Interviewer: The target is YcfA-like: MDSREVVKRLKADGWRVVDQPGSHLQLKHPIKRGRVTVPHPEKDLKPGTLRSIEKQSGVSMRKT

The starting nanobody, with each chain numbered sequentially, is: EVQLVESGGGVVQPGGSLRLSCAASGFTISRYVMYWYRQAAGIERELIASINTNGRPAYVDSVKGRFTISRDNSENTMYLQMNSLRAEDTGLYYCARPLVDPDDDDYYYKNYRLYWGQGTLVTVSS

Modelled complex:
Amino acid sequence: MDSREVVKRLKADGWRVVDQPGSHLQLKHPIKRGRVTVPHPEKDLKPGTLRSIEKQSGVSMRKT
Amino acid sequence: EVQLVESGGGVVQPGGSLRLSCAASGFTISRYVMYWYRQAAGIERELIASINTNGRPAYVDSVKGRFTISRDNSENTMYLQMNSLRAEDTGLYYCARPLVDPDDDDYYYKNYRLYWGQGTLVTVSS
């Protein structure tokens, strides 16, 4: 799954990009606590990275 | 011609309930994360609840367990069920939609902007 699709799903939940230090996007949610970090640009995020993003955000990163 | 029209506000006693409605036109409500905000006199607008495109809610701590956000896609309408109302819940309640289409490829951080409704007044008073 590429990083553009990951960000699209996070935006659909209300996460917004607040910073991009280096090759990593930082996202915050106006209600949910914490921060989500997405490697970007990345064509094929590793399963471990997707699982971490899923746990941080509560948003499914499963295919379809 | 995005429009959001809130209704259902009124005067209730502490412990009472109200159900607010947000009728949307000019867009499909399920395509956007939708928000409820409120504004008490002399305070900035406060986000209190969201519902994502999959229908999953999130709540700030002050309303969690008392308020329920929901959506009816066939009526293009969002709701806020408010139970166990308190004096501090008094204020003008707004629904809101992000300005940016969720399919948009913009990922840069910028000022977050929203479409707003006109608001509906909720007064919790003895």
């Amino acid at each position: 799954m590429d990083s553009r699709e990951v960000v699209k799903r996070l935006k659909a939940d209300g996460w917004r990009v607040v910073d991009q230090p280096g090759s990593h996007l930082q996202l915050k949610h106006p209600i949910k606590r914490g921060r989500v970090t997405v490697p970007h640009p990345e064509k094929d995020l590793k399963p471990g990275t997707l699982r971490s993003i899923e746990k941080q955000s509560g948003v499914s990163m499963r295919k379809t | 011609e995005v429009q959001l029209v809130e209704s259902g506000g009124g005067v209730v006693q502490p412990g009472g309930s109200l159900r607010l409605s947000c009728a949307a036109s000019g867009f499909t409500i399920s395509r956007y994360v939708m928000y409820w905000y409120r504004q008490a006199a002399g305070i900035e607008r406060e986000l209190i609840a969201s519902i994502n495109t999959n229908g999953r809610p999130a709540y700030v701590d002050s309303v969690k367990g008392r308020f329920t956000i929901s959506r009816d896609n066939s009526e293009n309408t969002m709701y806020l069920q408010m139970n166990s109302l308190r004096a501090e819940d008094t204020g003008l309640y707004y629904c809101a939609r992000p300005l940016v289409d969720p399919d948009d490829d913009d990922y840069y951080y910028k000022n977050y902007r929203l479409y707003w409704g006109q608001g509906t007044l909720v007064t919790v008073s003895s």

Designer: Every structure and outcome here is a computed prediction, not a laboratory measurement.

Interviewer: Summarise the binding consequence of swapping the binder's Val33 to Gln and Tyr35 to Ser.

Designer: Greatly reduced binding is predicted. In the parent sequence, these CDR1 residues rest against the target, Val33 on its Asp13 and Gly14, Tyr35 on its Pro30. The variant has no reliable placement, perhaps because polar side chains suit this patch poorly.

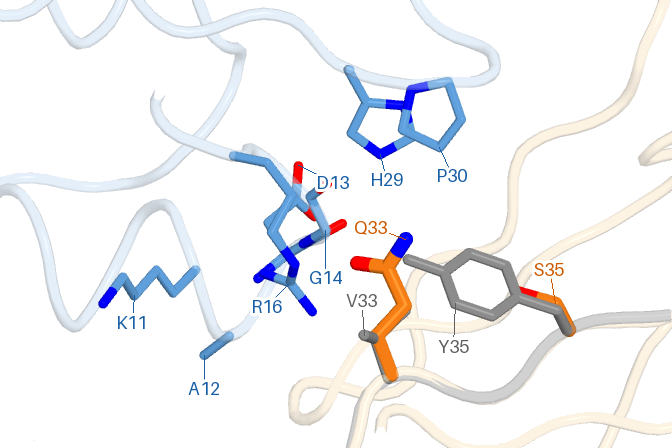
Val33 to Gln and Tyr35 to Ser near target Asp13, Gly14 and Pro30, with old side chains gray, new ones orange and target residues blue. These views use one predicted model apiece and draw its polar contacts as dashes; the text follows the consensus of the predictions, so the two can differ.

Interviewer: Does Tyr108 to Ser make it bind more tightly or more loosely?

Designer: More tightly, by prediction, so this becomes the parent sequence. The CDR3 tyrosine only grazes target Val17 and Gln20, and serine makes no lasting contact. Salt bridges from binder Asp61 and Asp105 to target Arg33 and Arg4, respectively, disappear, so the contacts don't explain the gain.

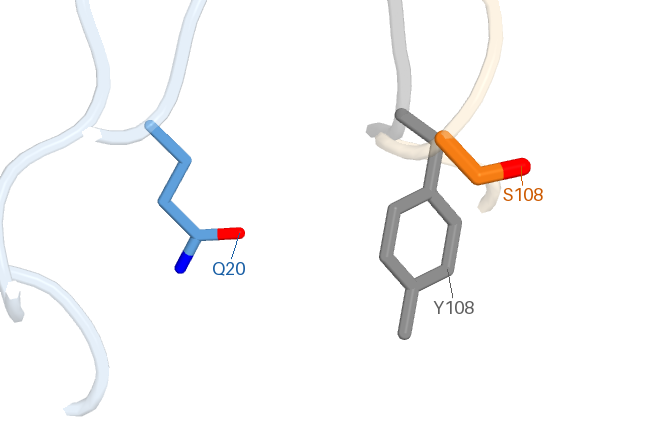
Tyr108 to Ser beside target Gln20.

Interviewer: Following Val33 to Trp and Tyr109 to Gln, how does the binder compare?

Designer: It is predicted to bind far worse, with no dependable docking. Val33 fits against target Ala12, Asp13 and Gly14, while Tyr109 in CDR3 merely brushes target Val17. Tryptophan may be too bulky, though the swaps aren't separated.

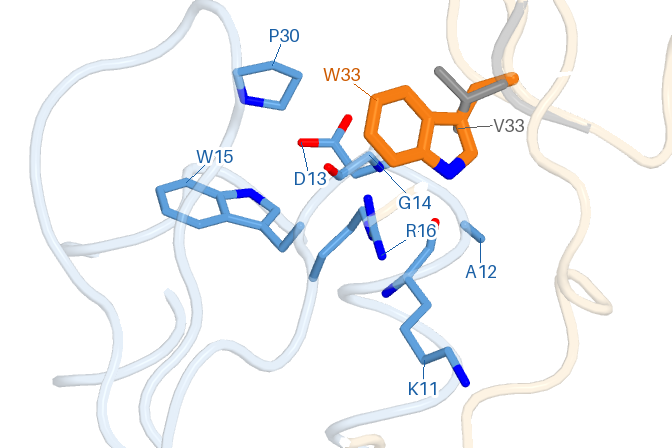
Val33 to Trp, overlaid on the parent's pose near target Ala12, Asp13 and Gly14.

Interviewer: What is the consequence of Thr53 to Asn with Arg56 to Ile?

Designer: Enhanced predicted binding, and both CDR2 swaps carry forward. Asn53 keeps the packing and backbone-to-backbone hydrogen bond with target Ala12, though not threonine's side-chain bond. Position 56 has no persistent contact either way. Binder Asp105 regains its salt bridge to target Arg4, which may help.

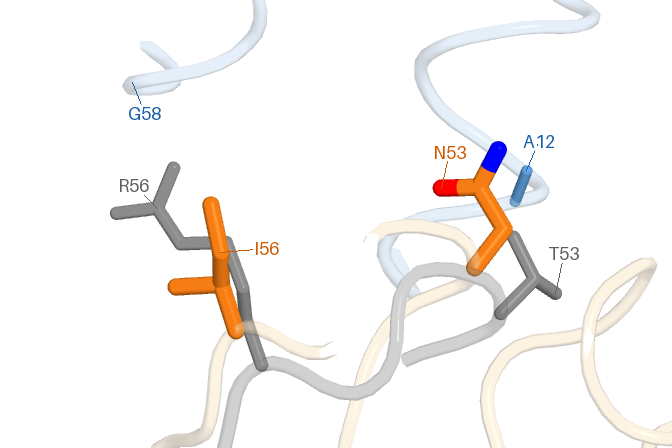
Thr53 to Asn and Arg56 to Ile, with target Ala12 and Gly58.

Interviewer: Is binding tighter or looser with Asn53 to Ser and Asp104 to Glu?

Designer: Much looser, as modelled. Serine keeps the backbone bond to target Ala12 but loses the packing, and either acid at CDR3 position 104 only skims target Lys11. Binder Asp103 also loses its packing and salt bridge with target Lys8. Either loss could matter.

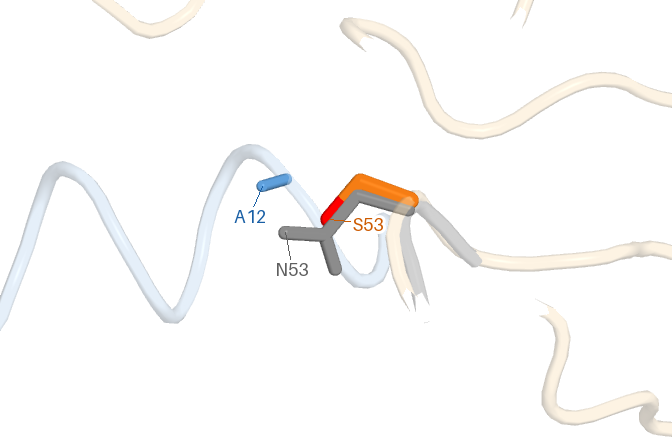
Asn53 to Ser beside target Ala12.

Interviewer: How does Val100 to Arg with Tyr109 to Lys compare?

Designer: It is predicted to bind better and becomes the parent sequence. In CDR3, Arg100 replaces a valine with no stable contact and approaches target Lys11, a like charge, while Lys109 gives up a faint touch on target Val17. Neither looks helpful, but binder Lys110 now leans on target Val18, so the benefit may be indirect.

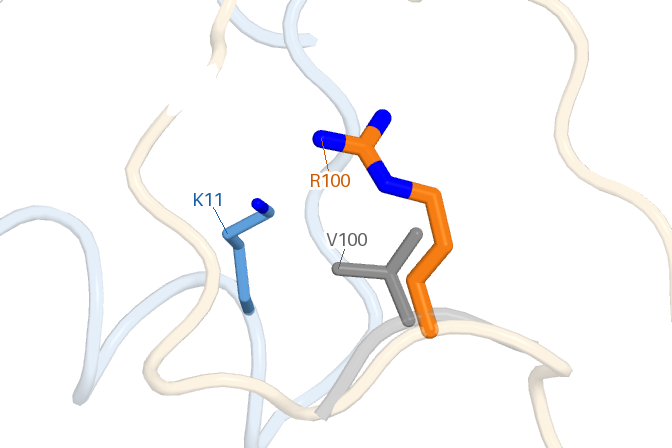
Val100 to Arg beside target Lys11.

Interviewer: Summarise the effect of Asn53 to Leu.

Designer: Essentially unaltered predicted binding, so Asn53 stays. Leucine preserves the backbone bond and packing with target Ala12, suggesting the amide is dispensable. Binder Val33 and Pro102 lose some packing without evident cost.

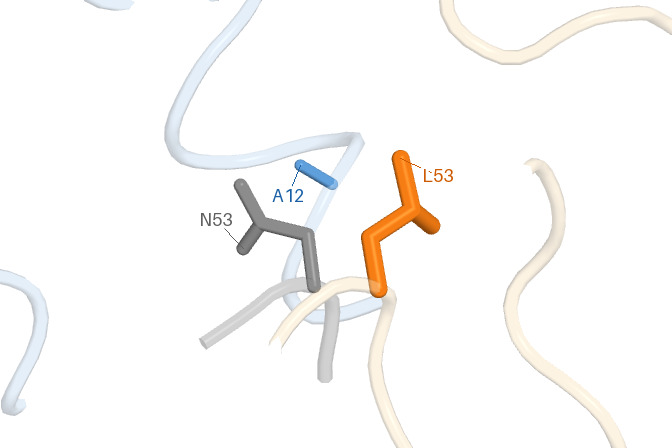
Asn53 to Leu beside target Ala12.

Interviewer: Do Tyr107 to Trp and Tyr112 to His tighten or loosen binding?

Designer: They loosen it in the prediction. In CDR3, Trp107 retains target Val7, Leu25 and His40 but trades target Val17 for Arg4. His112 keeps target Arg16 and the hydrogen bond to Val17's backbone. Neither ring now covers that valine, a plausible hydrophobic loss.

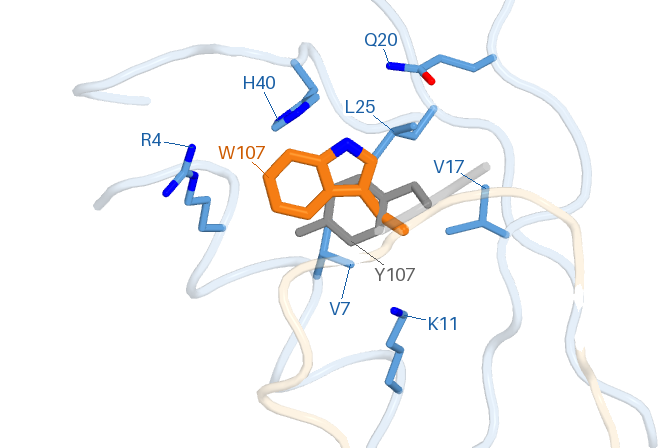
Tyr107 to Trp among target Arg4, Val7, Val17, Leu25 and His40.

Interviewer: Following Ser50 to Glu, how does the binder fare?

Designer: Its computed binding is far worse. The CDR2 serine lightly touches target His29 and Ile31, whereas glutamate hydrogen-bonds to the first and presses on the second. However, binder Val33 loses target Asp13 and binder Pro102 loses target Ala12, so the longer, charged side chain may unseat the interface.

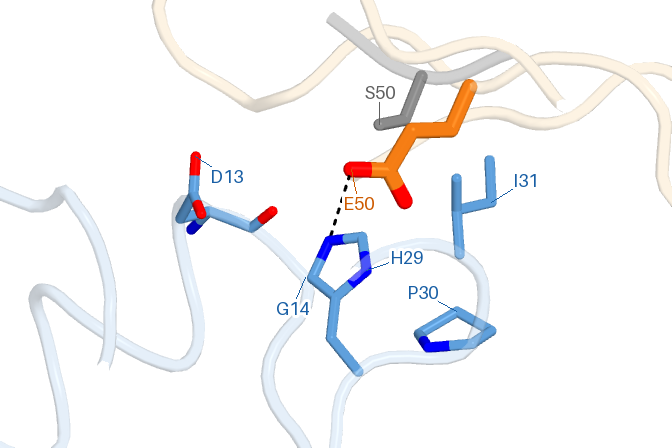
Ser50 to Glu near target His29 and Ile31.

Interviewer: What does Tyr32 to Arg do?

Designer: It leaves predicted binding about the same and isn't kept. Either CDR1 side chain hardly reaches target Ala12, which may explain the tolerance despite some shifts in packing elsewhere.

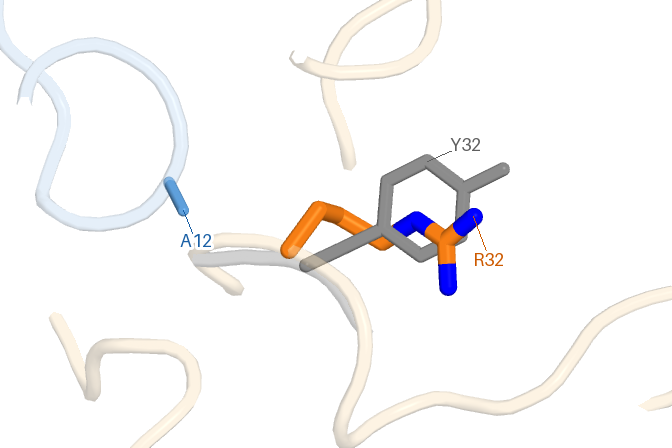
Tyr32 to Arg beside target Ala12.

Interviewer: Tighter or looser with Asn53 to Val and Tyr112 to Leu?

Designer: Looser, by prediction. Valine preserves the contacts with target Ala12. Leucine still meets target Arg16 but loses tyrosine's packing on target Val17 and cannot hydrogen-bond to its backbone. That is a plausible cause, though neither swap is isolated.

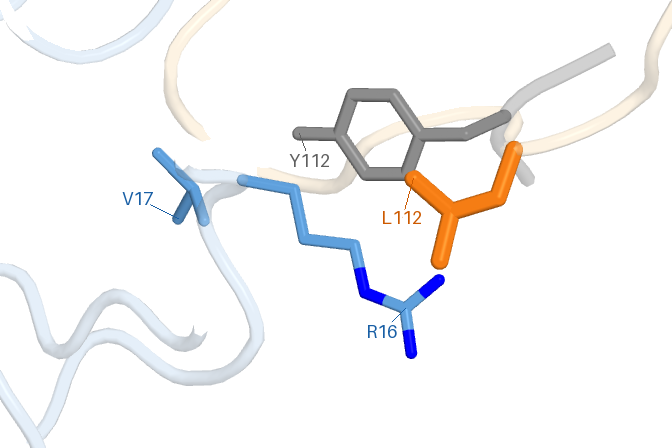
Tyr112 to Leu beside target Arg16 and Val17.

Interviewer: How does Asn53 to Ser with Tyr112 to His compare?

Designer: It is expected to bind far worse than the parent sequence. The hydrogen bonds survive, but Ser53 stops packing against target Ala12, and His112 against target Val17. Binder Val33 also loses its packing on target Ala12. Hydrogen bonds alone seem insufficient here.

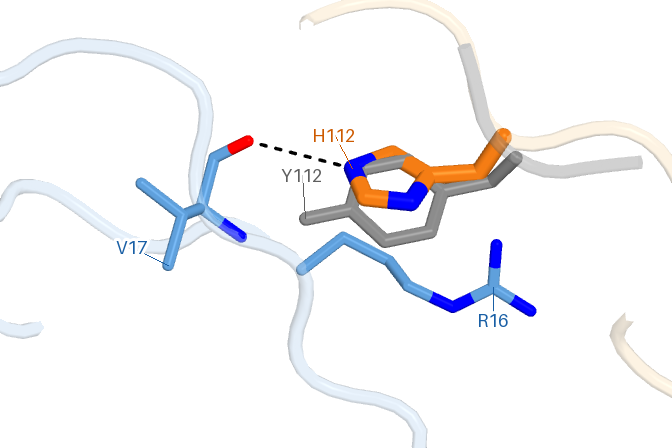
Tyr112 to His beside target Arg16 and Val17.

Interviewer: Summarise Val33 to Phe with Asp101 to Leu.

Designer: Sharply reduced predicted binding, without a trustworthy bound arrangement. Val33 lies against target Ala12 through Gly14, bonding backbone to backbone with that alanine, while Asp101 in CDR3 only grazes target Lys11. A ring may crowd position 33, though again a second swap accompanies it.

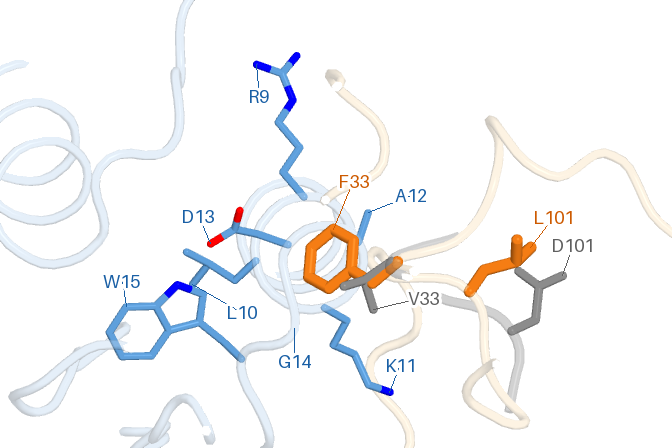
Val33 to Phe and Asp101 to Leu, overlaid on the parent's pose near target Lys11 through Gly14.

Interviewer: Does Asn52 to His tighten or loosen binding?

Designer: It loosens it greatly in the prediction, leaving the placement uncertain. Asn52 in CDR2 nestles against target Asp13 and hydrogen-bonds to it. Histidine's larger ring probably cannot reproduce the amide's geometry.

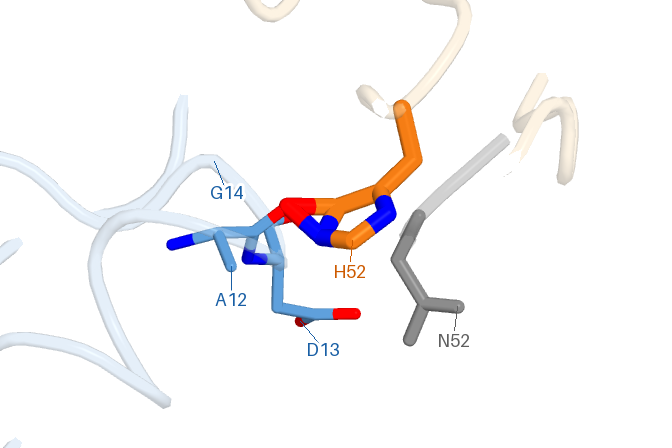
Asn52 to His near target Ala12, Asp13 and Gly14.

Interviewer: Following Asn52 to Ile and Asp103 to Glu, where does the binder stand?

Designer: Modelled binding is far worse, with no reliable docking. Isoleucine's side chain cannot hydrogen-bond to target Asp13. Glutamate keeps the charge that pairs binder Asp103 with target Lys8, but adds length. Either swap could contribute.

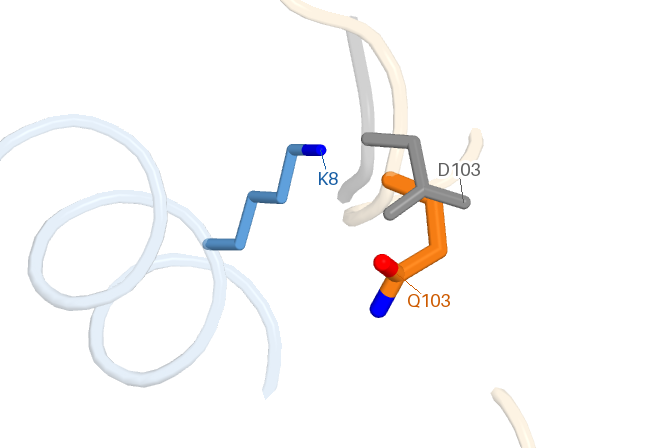
Asp103 to Gln beside target Lys8.

Interviewer: Take a step back to the variant just before that one. What is the consequence of Tyr59 to Phe with Asp103 to Gln?

Designer: Reduced predicted binding. Either ring at CDR2 position 59 just brushes target Ile31, but neutral Gln103 loses the salt bridge and packing with target Lys8. New bridges from binder Asp105 to that lysine and binder Asp61 to target Arg33 apparently don't compensate.

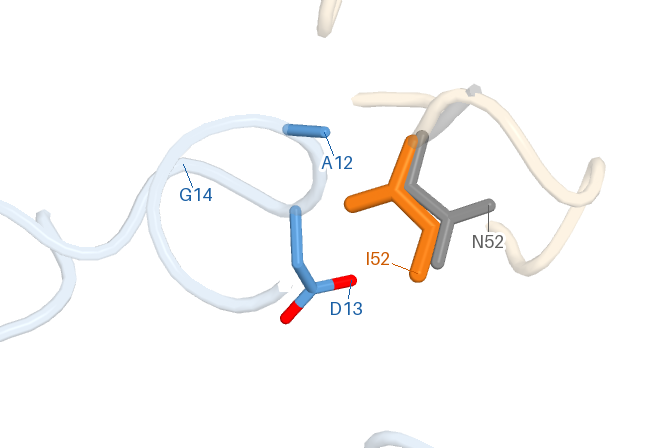
Asn52 to Ile, overlaid on the parent's pose near target Ala12, Asp13 and Gly14.

Interviewer: Is binding tighter or looser with Tyr112 to Trp?

Designer: Looser, as computed. Tryptophan keeps target Arg16 and the bond to target Val17's backbone, but its packing moves from that valine to target Val18. Histidine and leucine lose the same packing, which suggests it matters.

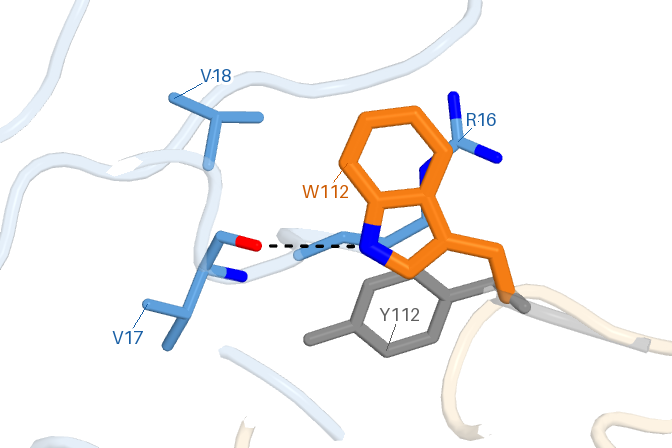
Tyr112 to Trp beside target Arg16, Val17 and Val18.

Interviewer: How does Arg31 to Asp with Asn53 to Val compare?

Designer: It is predicted to bind worse. Position 31 in CDR1 has no lasting contact either way, and Val53 retains target Ala12, so the local contacts don't explain it. Binder Lys110 does slip off target Val18.

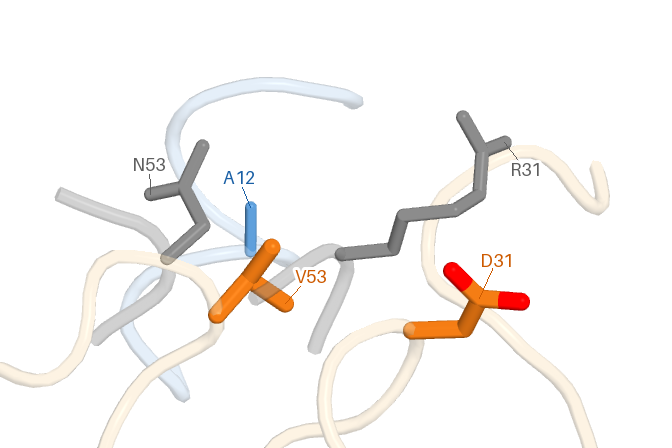
Asn53 to Val and Arg31 to Asp, with target Ala12.

Interviewer: Which design is best overall?

Designer: The one carrying Thr53 to Asn, Arg56 to Ile, Val100 to Arg, Tyr108 to Ser and Tyr109 to Lys, predicted to bind far better than the start through a confidently modelled interface: EVQLVESGGGVVQPGGSLRLSCAASGFTISRYVMYWYRQAAGIERELIASINNNGIPAYVDSVKGRFTISRDNSENTMYLQMNSLRAEDTGLYYCARPLRDPDDDDYSKKNYRLYWGQGTLVTVSS

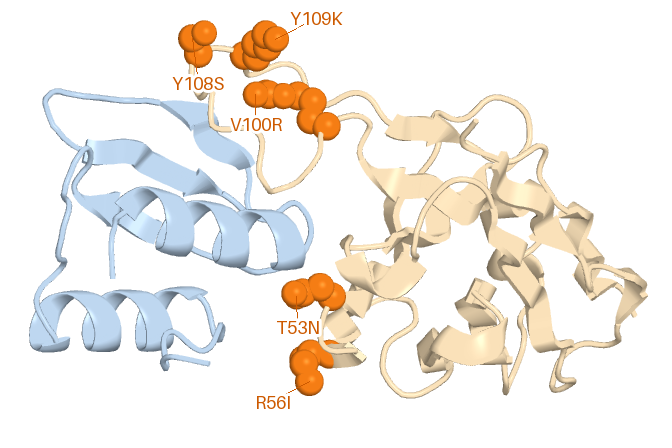
The final complex, with the target pale blue, the binder pale orange and side chains differing from the start as orange spheres.

Interviewer: What does this target want from a binder?

Designer: The predictions favor a close fit around target Ala12 to Gly14: compact Val33, Asn52 bonding to target Asp13, and asparagine or leucine at binder position 53. Binder Tyr35, Leu47 and Ala58 cover the target's Pro30 and Ile31 loop. Acidic Asp103 and Asp105 pair with Lys8 and Arg4 on the target's helix, while binder Tyr107 and Tyr112 cover the strand at target Val17.

They disfavor glutamate at binder position 50 and replacing Asn52 or Tyr112. On the weaker evidence of paired swaps, they also argue against bulky or polar residues at 33, serine or valine at 53, and removing the charge at 103.